# Nanobody substitutions against an FeS assembly SUF system protein

The target is the FeS assembly SUF system protein of Limosilactobacillus pontis.

Target sequence: MNEVRQDGQIVDQIIKALQGVVDPELGIDLVNLGLIYGIDMTIDGTVTVTMTLTTMGCPITDVLRQMIETAIRKVNGVCRVRVDVVWEPAWTPARMSRLAKITLGYHG

Starting nanobody, numbered sequentially along the chain: QVQLQESGGGLVQAGGSLRLSCAASGSIDSSSVMTWYRQAPGKQREWVATMLPNGNIYYASSVEGRFTLSRDNAKNTVYLQMNSLKPEDTAVYYCNLYRRGVNYWGQGTQVTVSS

In silico complex, binder last:
Amino acid sequence: MNEVRQDGQIVDQIIKALQGVVDPELGIDLVNLGLIYGIDMTIDGTVTVTMTLTTMGCPITDVLRQMIETAIRKVNGVCRVRVDVVWEPAWTPARMSRLAKITLGYHG
Amino acid sequence: QVQLQESGGGLVQAGGSLRLSCAASGSIDSSSVMTWYRQAPGKQREWVATMLPNGNIYYASSVEGRFTLSRDNAKNTVYLQMNSLKPEDTAVYYCNLYRRGVNYWGQGTQVTVSS
């Protein structure tokens, strides 16, 4: 990968890629679930996704890491993908999109 | 309660193959997530491959194309076929079953790949 300046168009493509990554238990993408806390990209094409999960120690975490890396690697300008899973701030249902809350039956 | 027993580890030359087995004492039902991890001395445990209840399988990039995860429901056993082995694959391999919030672990089986 060539050294590439960050721009909003690449970040938008990364967000769209993440909307294609569906939690295999819930059937809703990670963006609508509110699990993505941040996306950072360096000029050398390294993308770091900061995200959370609802349960520690679940092997699905590793599946999601791989799915995310695969999806983002396809975006032009991306050379390396890192996924940082954090537990602070804790996820709450309030972070979900309205569509996700309706789909899962959450209120509040 | 589920007990897991791994087998099939051993010493093999680089480029060789091994098949690991993970036998469950109880039924591997439609809610079970089956995973292989490995751990080399002095390193953190590394995810290798996972089979979801719907049968979809995912691999770490370091093993994709070389390792194949499969299941024999009649035997309540999951297999990890490891081909084109490299010295970097040397580790203790652990089977994990995740069901309803609970992780069950085997004791591990040693795989050693000599150059």

Nothing here is measured; every structure and effect is predicted.

## Leucine 52 to glutamate, tyrosine 59 to threonine, tyrosine 98 to glutamate

In the binder's CDR2, Leu52 rests against target Pro24 and Ile60, and Tyr59 grazes Gln66. In CDR3, Tyr98 meets target Cys58 and Pro59. Does this variant show enhanced affinity over the starting nanobody, our initial reference?

Prediction: No, greatly diminished. No reliable binding pose emerges. Charges may suit these nonpolar contacts poorly, though no substitution is tested alone.

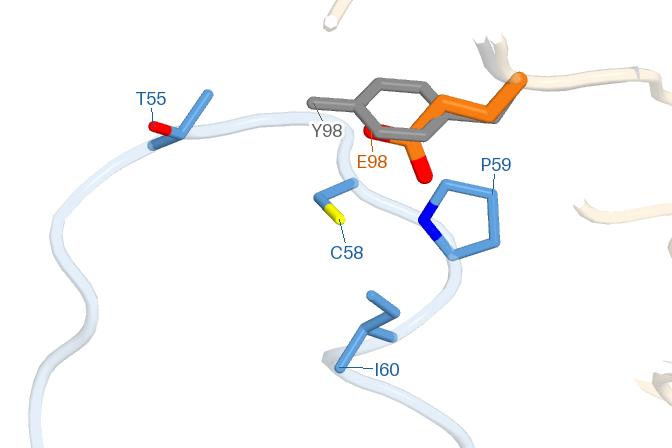
Tyrosine 98 to glutamate, overlaid on the reference pose (old side chain gray, new orange), with target Thr55, Cys58, Pro59 and Ile60 in blue. In every panel, a dashed line is a polar contact in that particular model; some don't hold up in repeat predictions, and the text doesn't count them.

## Asparagine 103 to histidine

Asn103 in CDR3 hydrogen-bonds to the backbone of target Gly57. Histidine here: keep or toss?

Prediction: Toss; binding worsens sharply. The binder cannot be placed confidently, perhaps because the bulkier ring fits badly against that backbone.

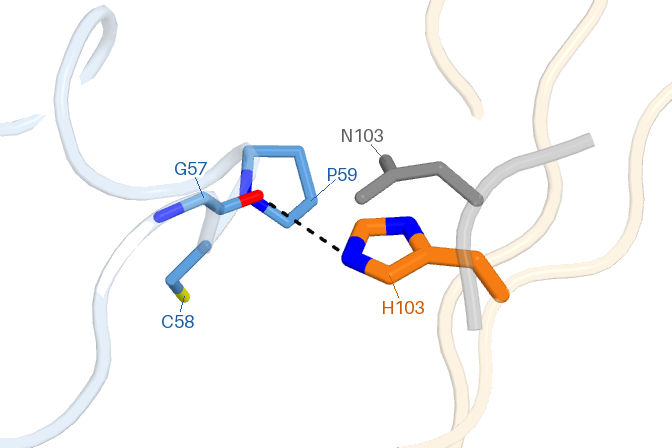
Asparagine 103 to histidine, beside target Gly57, Cys58 and Pro59.

## Tyrosine 59 to serine

Binder Tyr59 only brushes target Gln66. What does serine do to affinity?

Prediction: Leaves it about unchanged, and the reference stays. Serine brushes Gln66 too, suggesting the ring contributes little.

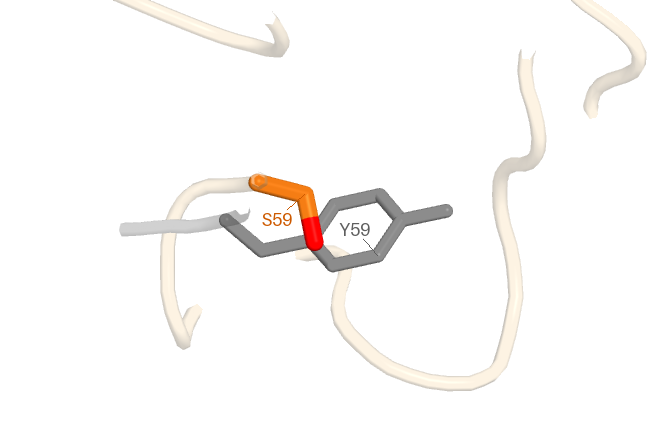
Tyrosine 59 to serine, with no target residue close enough to draw.

## Leucine 52 to histidine

Binder Leu52 lies against target Pro24 and Ile60. Would histidine make binding weaker or stronger?

Prediction: Much weaker, most likely. No convincing pose remains. This greasy patch probably prefers leucine to a polar ring.

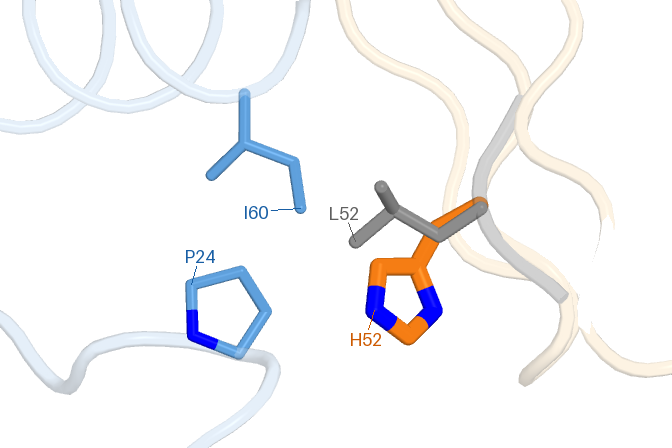
Leucine 52 to histidine, overlaid on the reference pose near target Pro24 and Ile60.

## Tyrosine 58 to leucine, tyrosine 59 to serine, tyrosine 98 to valine

Tyr58 in CDR2 covers the target's helical Val63 and Met67. Binder Tyr59 grazes Gln66, and binder Tyr98 meets Cys58 and Pro59. Which word fits this variant's binding, stronger or weaker?

Prediction: Weaker, by far, with no dependable pose. Ser59 alone is neutral, which points to losing one or both of the other rings.

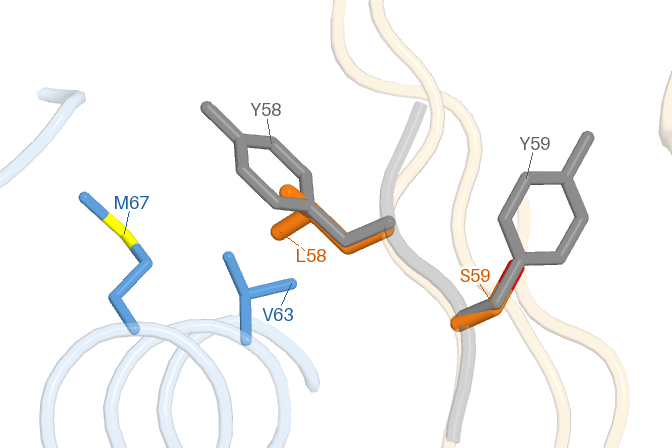
Tyrosine 58 to leucine and tyrosine 59 to serine, overlaid on the reference pose near target Val63 and Met67.

## Threonine 50 to valine, tyrosine 98 to lysine, asparagine 103 to leucine

Thr50 in CDR2 touches target Val63, while binder Tyr98 and Asn103 hold the target's Gly57 to Pro59 stretch. Is this variant's affinity enhanced?

Prediction: No, greatly diminished. Its placement is uncertain. Leucine cannot make asparagine's side-chain hydrogen bond, but any of the three substitutions could be responsible.

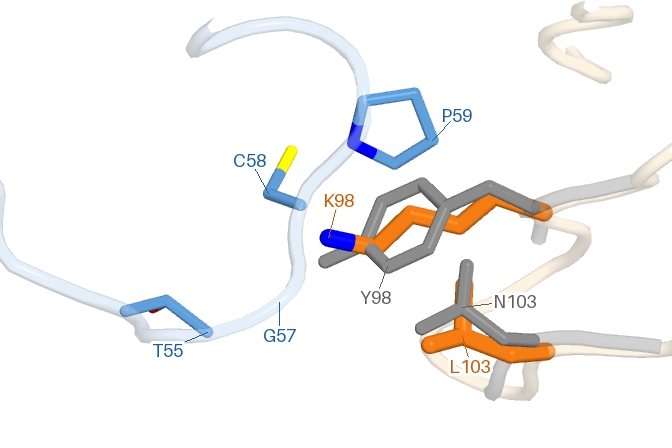
Tyrosine 98 to lysine and asparagine 103 to leucine, overlaid on the reference pose near target Gly57, Cys58 and Pro59.

## Threonine 35 to arginine, tyrosine 59 to tryptophan, tyrosine 98 to phenylalanine

Thr35 in CDR1 skims target Pro59, binder Tyr59 skims Gln66, and binder Tyr98 sits against Cys58 and Pro59. Keep or toss these substitutions?

Prediction: Toss; binding worsens severely. No credible complex forms. Arginine might crowd Pro59, though its effect is not isolated.

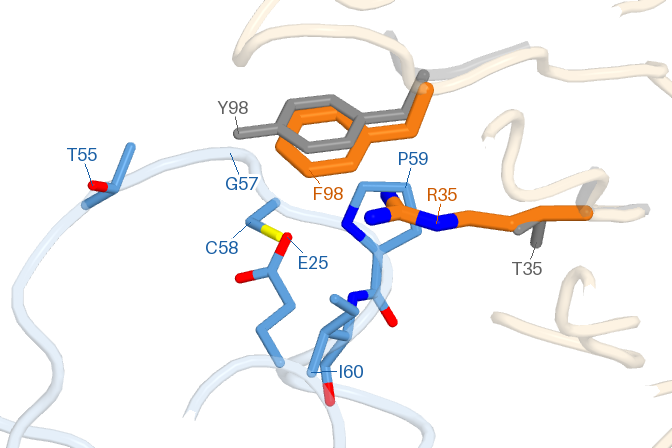
Threonine 35 to arginine and tyrosine 98 to phenylalanine, overlaid on the reference pose near target Glu25, Cys58, Pro59 and Ile60.

## Tyrosine 58 to serine

Binder Tyr58 spans target Val63 and Met67. What does serine do to affinity?

Prediction: Lowers it. Serine retains Val63 but loses Met67, probably leaving the helix less well covered in this pose.

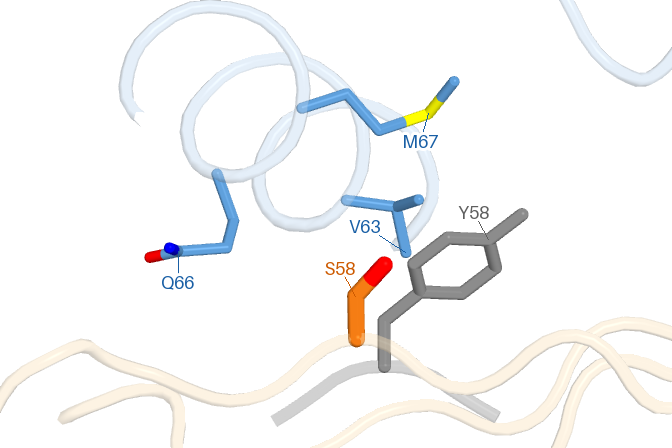
Tyrosine 58 to serine, beside target Val63, Gln66 and Met67.

## Tyrosine 58 to glycine

Glycine removes the binder side chain covering target Val63 and Met67 altogether. Would binding be weaker or stronger?

Prediction: Probably neither; roughly equal, so the reference stays. Gly58 scarcely reaches Met67, and the binder adopts a different pose, which may offset the missing ring.

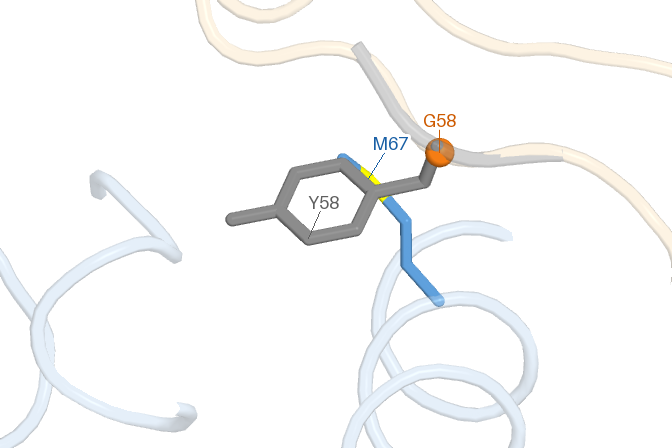
Tyrosine 58 to glycine near target Met67, with the reference overlaid on the new pose.

## Asparagine 56 to lysine, tyrosine 58 to tryptophan, tyrosine 59 to serine

In CDR2, Asn56 has no lasting target contact, Tyr58 covers target Val63 and Met67, and Tyr59 brushes Gln66. Is this variant's binding stronger or weaker?

Prediction: Stronger, and it becomes the reference. Trp58 covers Gln66 as well as Val63 and Met67. Binder Val33 now meets target Ile60, and binder Ser61, previously linked to Gln66 by a backbone hydrogen bond, gains a new hydrogen bond there. Lys56 stays unengaged and Ser59 marginal, so the broader ring is a plausible but unproven cause.

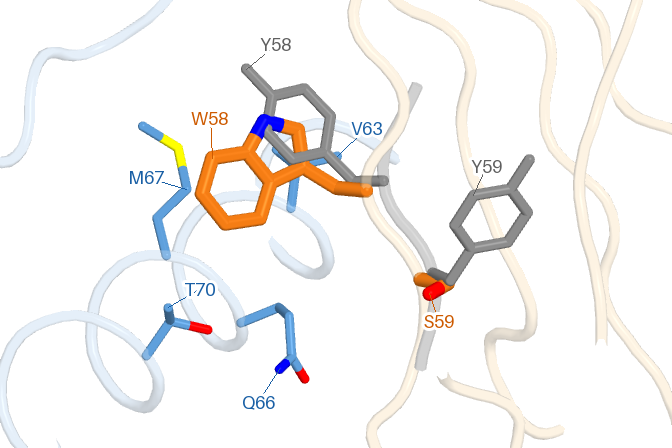
Tyrosine 58 to tryptophan and tyrosine 59 to serine, beside target Val63, Gln66, Met67 and Thr70.

## Serine 59 to tyrosine

Binder Ser59 grazes target Gln66. Does restoring tyrosine enhance affinity over the new reference?

Prediction: No, comparable. Tyrosine makes the same faint contact, so serine probably does not explain the preceding gain. Ser59 stays.

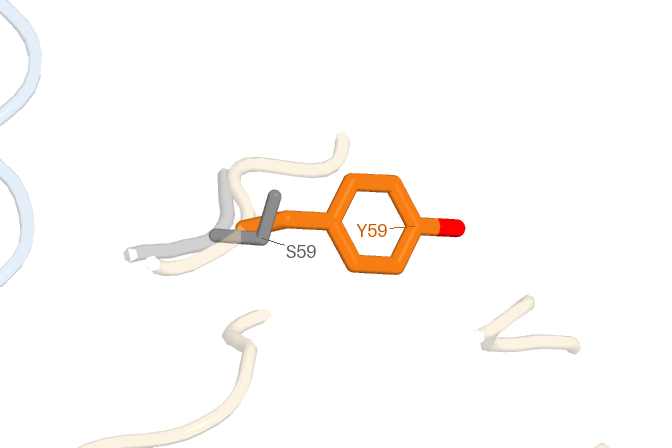
Serine 59 to tyrosine, with no target residue close enough to draw.

## Tryptophan 58 to lysine

Binder Trp58 lies across target Val63, Gln66 and Met67. Lysine here: keep or toss?

Prediction: Toss; binding worsens greatly. Lysine retains only Val63, and binder Ser61 loses its hydrogen bond to Gln66. A thin, charged chain seems a poor replacement for a broad ring.

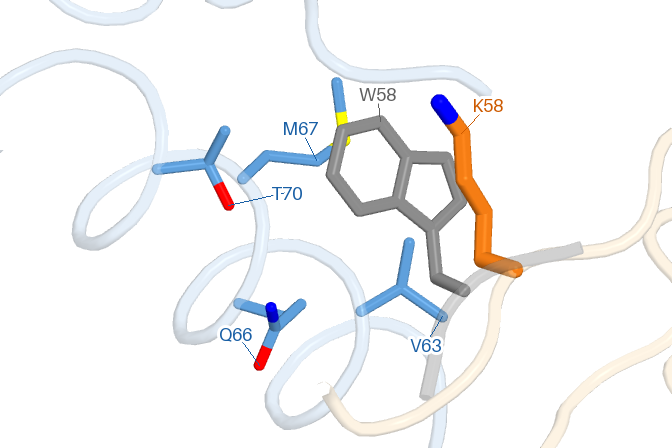
Tryptophan 58 to lysine, beside target Val63, Gln66, Met67 and Thr70.

## Tyrosine 98 to arginine

Binder Tyr98 rests on target Cys58 and Pro59. What does arginine do to affinity?

Prediction: Lowers it. Arginine keeps Cys58 and forms a salt bridge with target Glu25, while binder Tyr37 gains Pro59 and binder Trp58 gains Thr70. However, position 98 leaves Pro59, and the bond from binder Ser61 to Gln66 disappears. The salt bridge apparently cannot repay those losses.

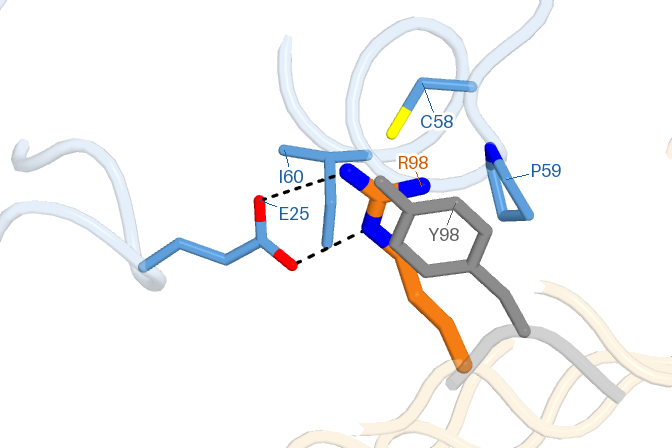
Tyrosine 98 to arginine, beside target Glu25, Cys58, Pro59 and Ile60.

## Tyrosine 98 to serine

Serine offers a hydroxyl without the binder ring that meets target Cys58 and Pro59. Would binding be weaker or stronger?

Prediction: Much weaker, most likely. No trustworthy pose emerges, suggesting this site needs bulk.

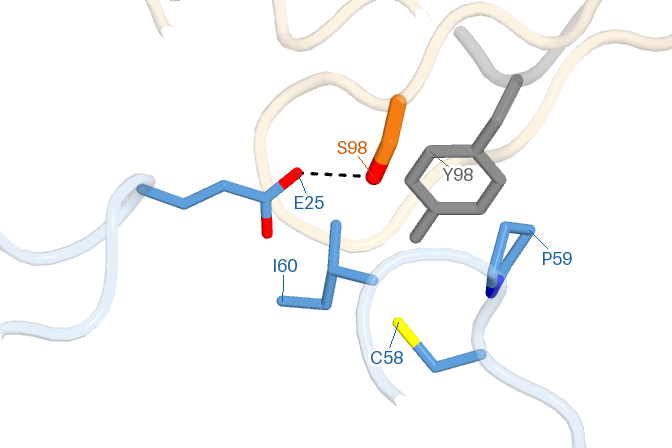
Tyrosine 98 to serine, beside target Glu25, Cys58, Pro59 and Ile60.

## Tyrosine 98 to isoleucine

A branched, nonpolar chain replaces the binder ring on target Cys58 and Pro59. Which describes the binding, stronger or weaker?

Prediction: Weaker. Isoleucine meets Pro59 and Ile60 in a shifted pose. Binder Val33 and Pro53 gain target Pro24, and binder Leu52 gains Met67, but binder Thr35 loses Pro59 and framework Trp47 loses Asp62 and Val63. Shape seems to matter alongside hydrophobicity.

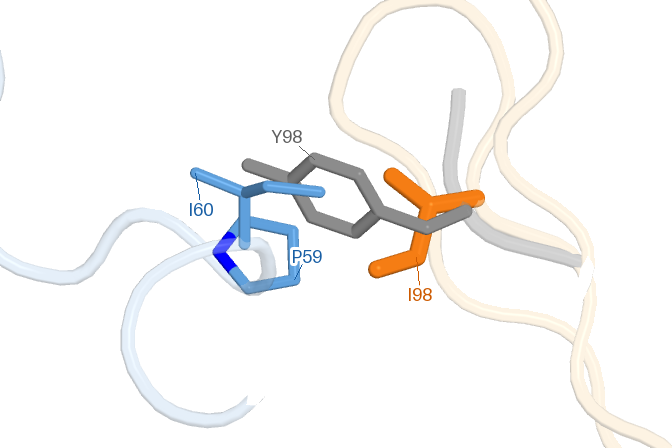
Tyrosine 98 to isoleucine near target Pro59 and Ile60, with the reference overlaid on the new pose.

## Valine 33 to tyrosine, tyrosine 98 to asparagine, asparagine 103 to threonine

Val33 in CDR1 touches target Ile60. Binder Tyr98 meets Cys58 and Pro59, and binder Asn103 now only skims Gly57 and Pro59. Is this variant's affinity enhanced?

Prediction: No, greatly diminished, with no settled pose. Losing Tyr98 could suffice, given the single substitutions there, so Tyr33 and Thr103 cannot be judged.

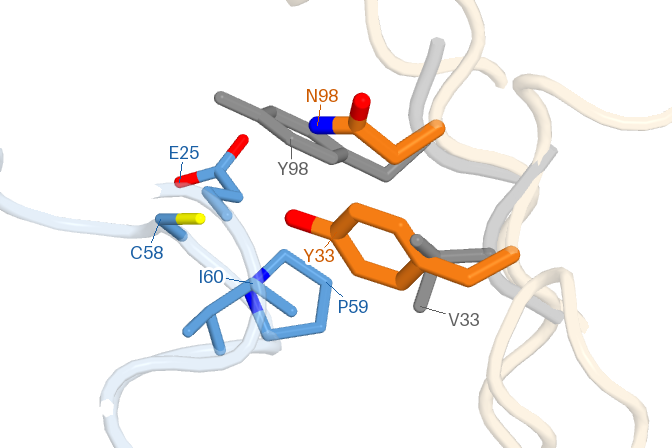
Valine 33 to tyrosine and tyrosine 98 to asparagine, overlaid on the reference pose near target Glu25, Cys58, Pro59 and Ile60.

## Serine 59 to threonine

Binder Ser59 lightly touches target Gln66. Threonine here: keep or toss?

Prediction: Either; binding is essentially unaffected. The contact remains faint, as befits a peripheral position, and the reference retains serine.

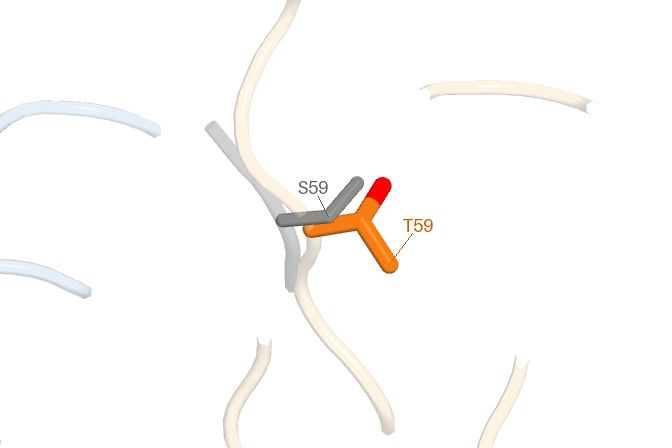
Serine 59 to threonine, with no target residue close enough to draw.

## Asparagine 54 to serine, tryptophan 58 to tyrosine, asparagine 103 to serine

Asn54 in CDR2 has no consistent target contact. Binder Trp58 covers Val63, Gln66 and Met67, and binder Asn103 skims Gly57 and Pro59. What do these substitutions do to affinity?

Prediction: Lower it sharply. Ser54 stays unengaged, Tyr58 holds only Met67, Ser103 grazes Pro59, and binder Ser61 loses its bond to Gln66. Reduced helix coverage may contribute, as may the change at 103.

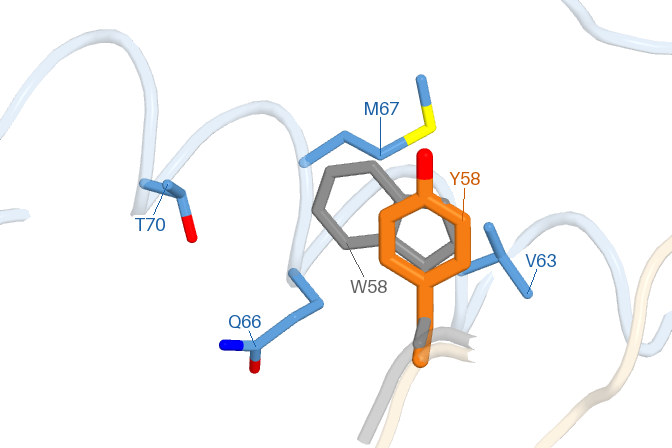
Tryptophan 58 to tyrosine, beside target Val63, Gln66, Met67 and Thr70.

## Valine 33 to phenylalanine

Binder Val33 reaches only target Ile60. Would phenylalanine make binding weaker or stronger?

Prediction: Stronger, most likely, and this becomes the reference. Phe33 spans target Pro24, Glu25 and Ile60, probably filling space that valine leaves open. Binder Tyr98 trades its Cys58 contact for a hydrogen bond to Glu25, binder Tyr37 picks up Cys58, and binder Trp58 reaches Thr70.

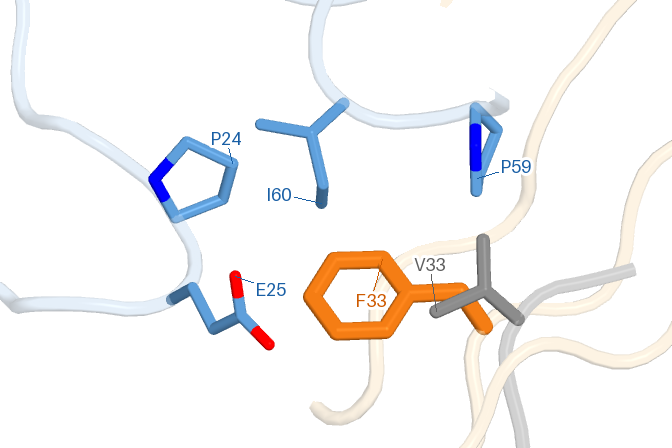
Valine 33 to phenylalanine, beside target Pro24, Glu25, Pro59 and Ile60.

## What does this target want from a binder?

The best design carries valine 33 to phenylalanine, asparagine 56 to lysine, tyrosine 58 to tryptophan and tyrosine 59 to serine. It is predicted to bind far better than the start, through a confidently modelled interface.

Final sequence: QVQLQESGGGLVQAGGSLRLSCAASGSIDSSSFMTWYRQAPGKQREWVATMLPNGKIWSASSVEGRFTLSRDNAKNTVYLQMNSLKPEDTAVYYCNLYRRGVNYWGQGTQVTVSS

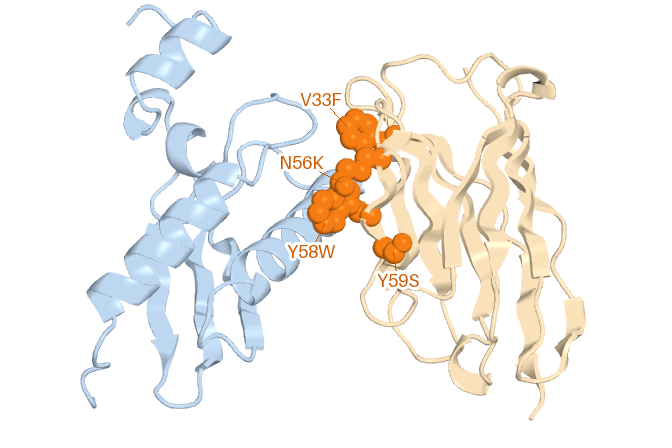
The final complex, with the target pale blue, the binder pale orange and side chains that differ from the start as orange spheres.

The predictions favor broad aromatic side chains on largely nonpolar target patches: Trp58 along the helix from Val63 to Thr70, Phe33 across Pro24, Glu25 and Ile60, and Tyr98 against Pro59 and Ile60 with a hydrogen bond to Glu25.

They also favor keeping the binder's nonpolar Leu52 beside target Pro24, and its Asn103 bonded to the target backbone, now at Cys58. Framework Tyr37, Trp47 and Ser61 support the interface at target Asp62, Val63 and Gln66, though they are never varied. Binder position 59 accepts tyrosine, serine or threonine.

The substitutions to avoid are histidine at 52 or 103, serine or lysine at 58, and arginine, serine or isoleucine at 98, even where a new salt bridge or extra contacts look attractive.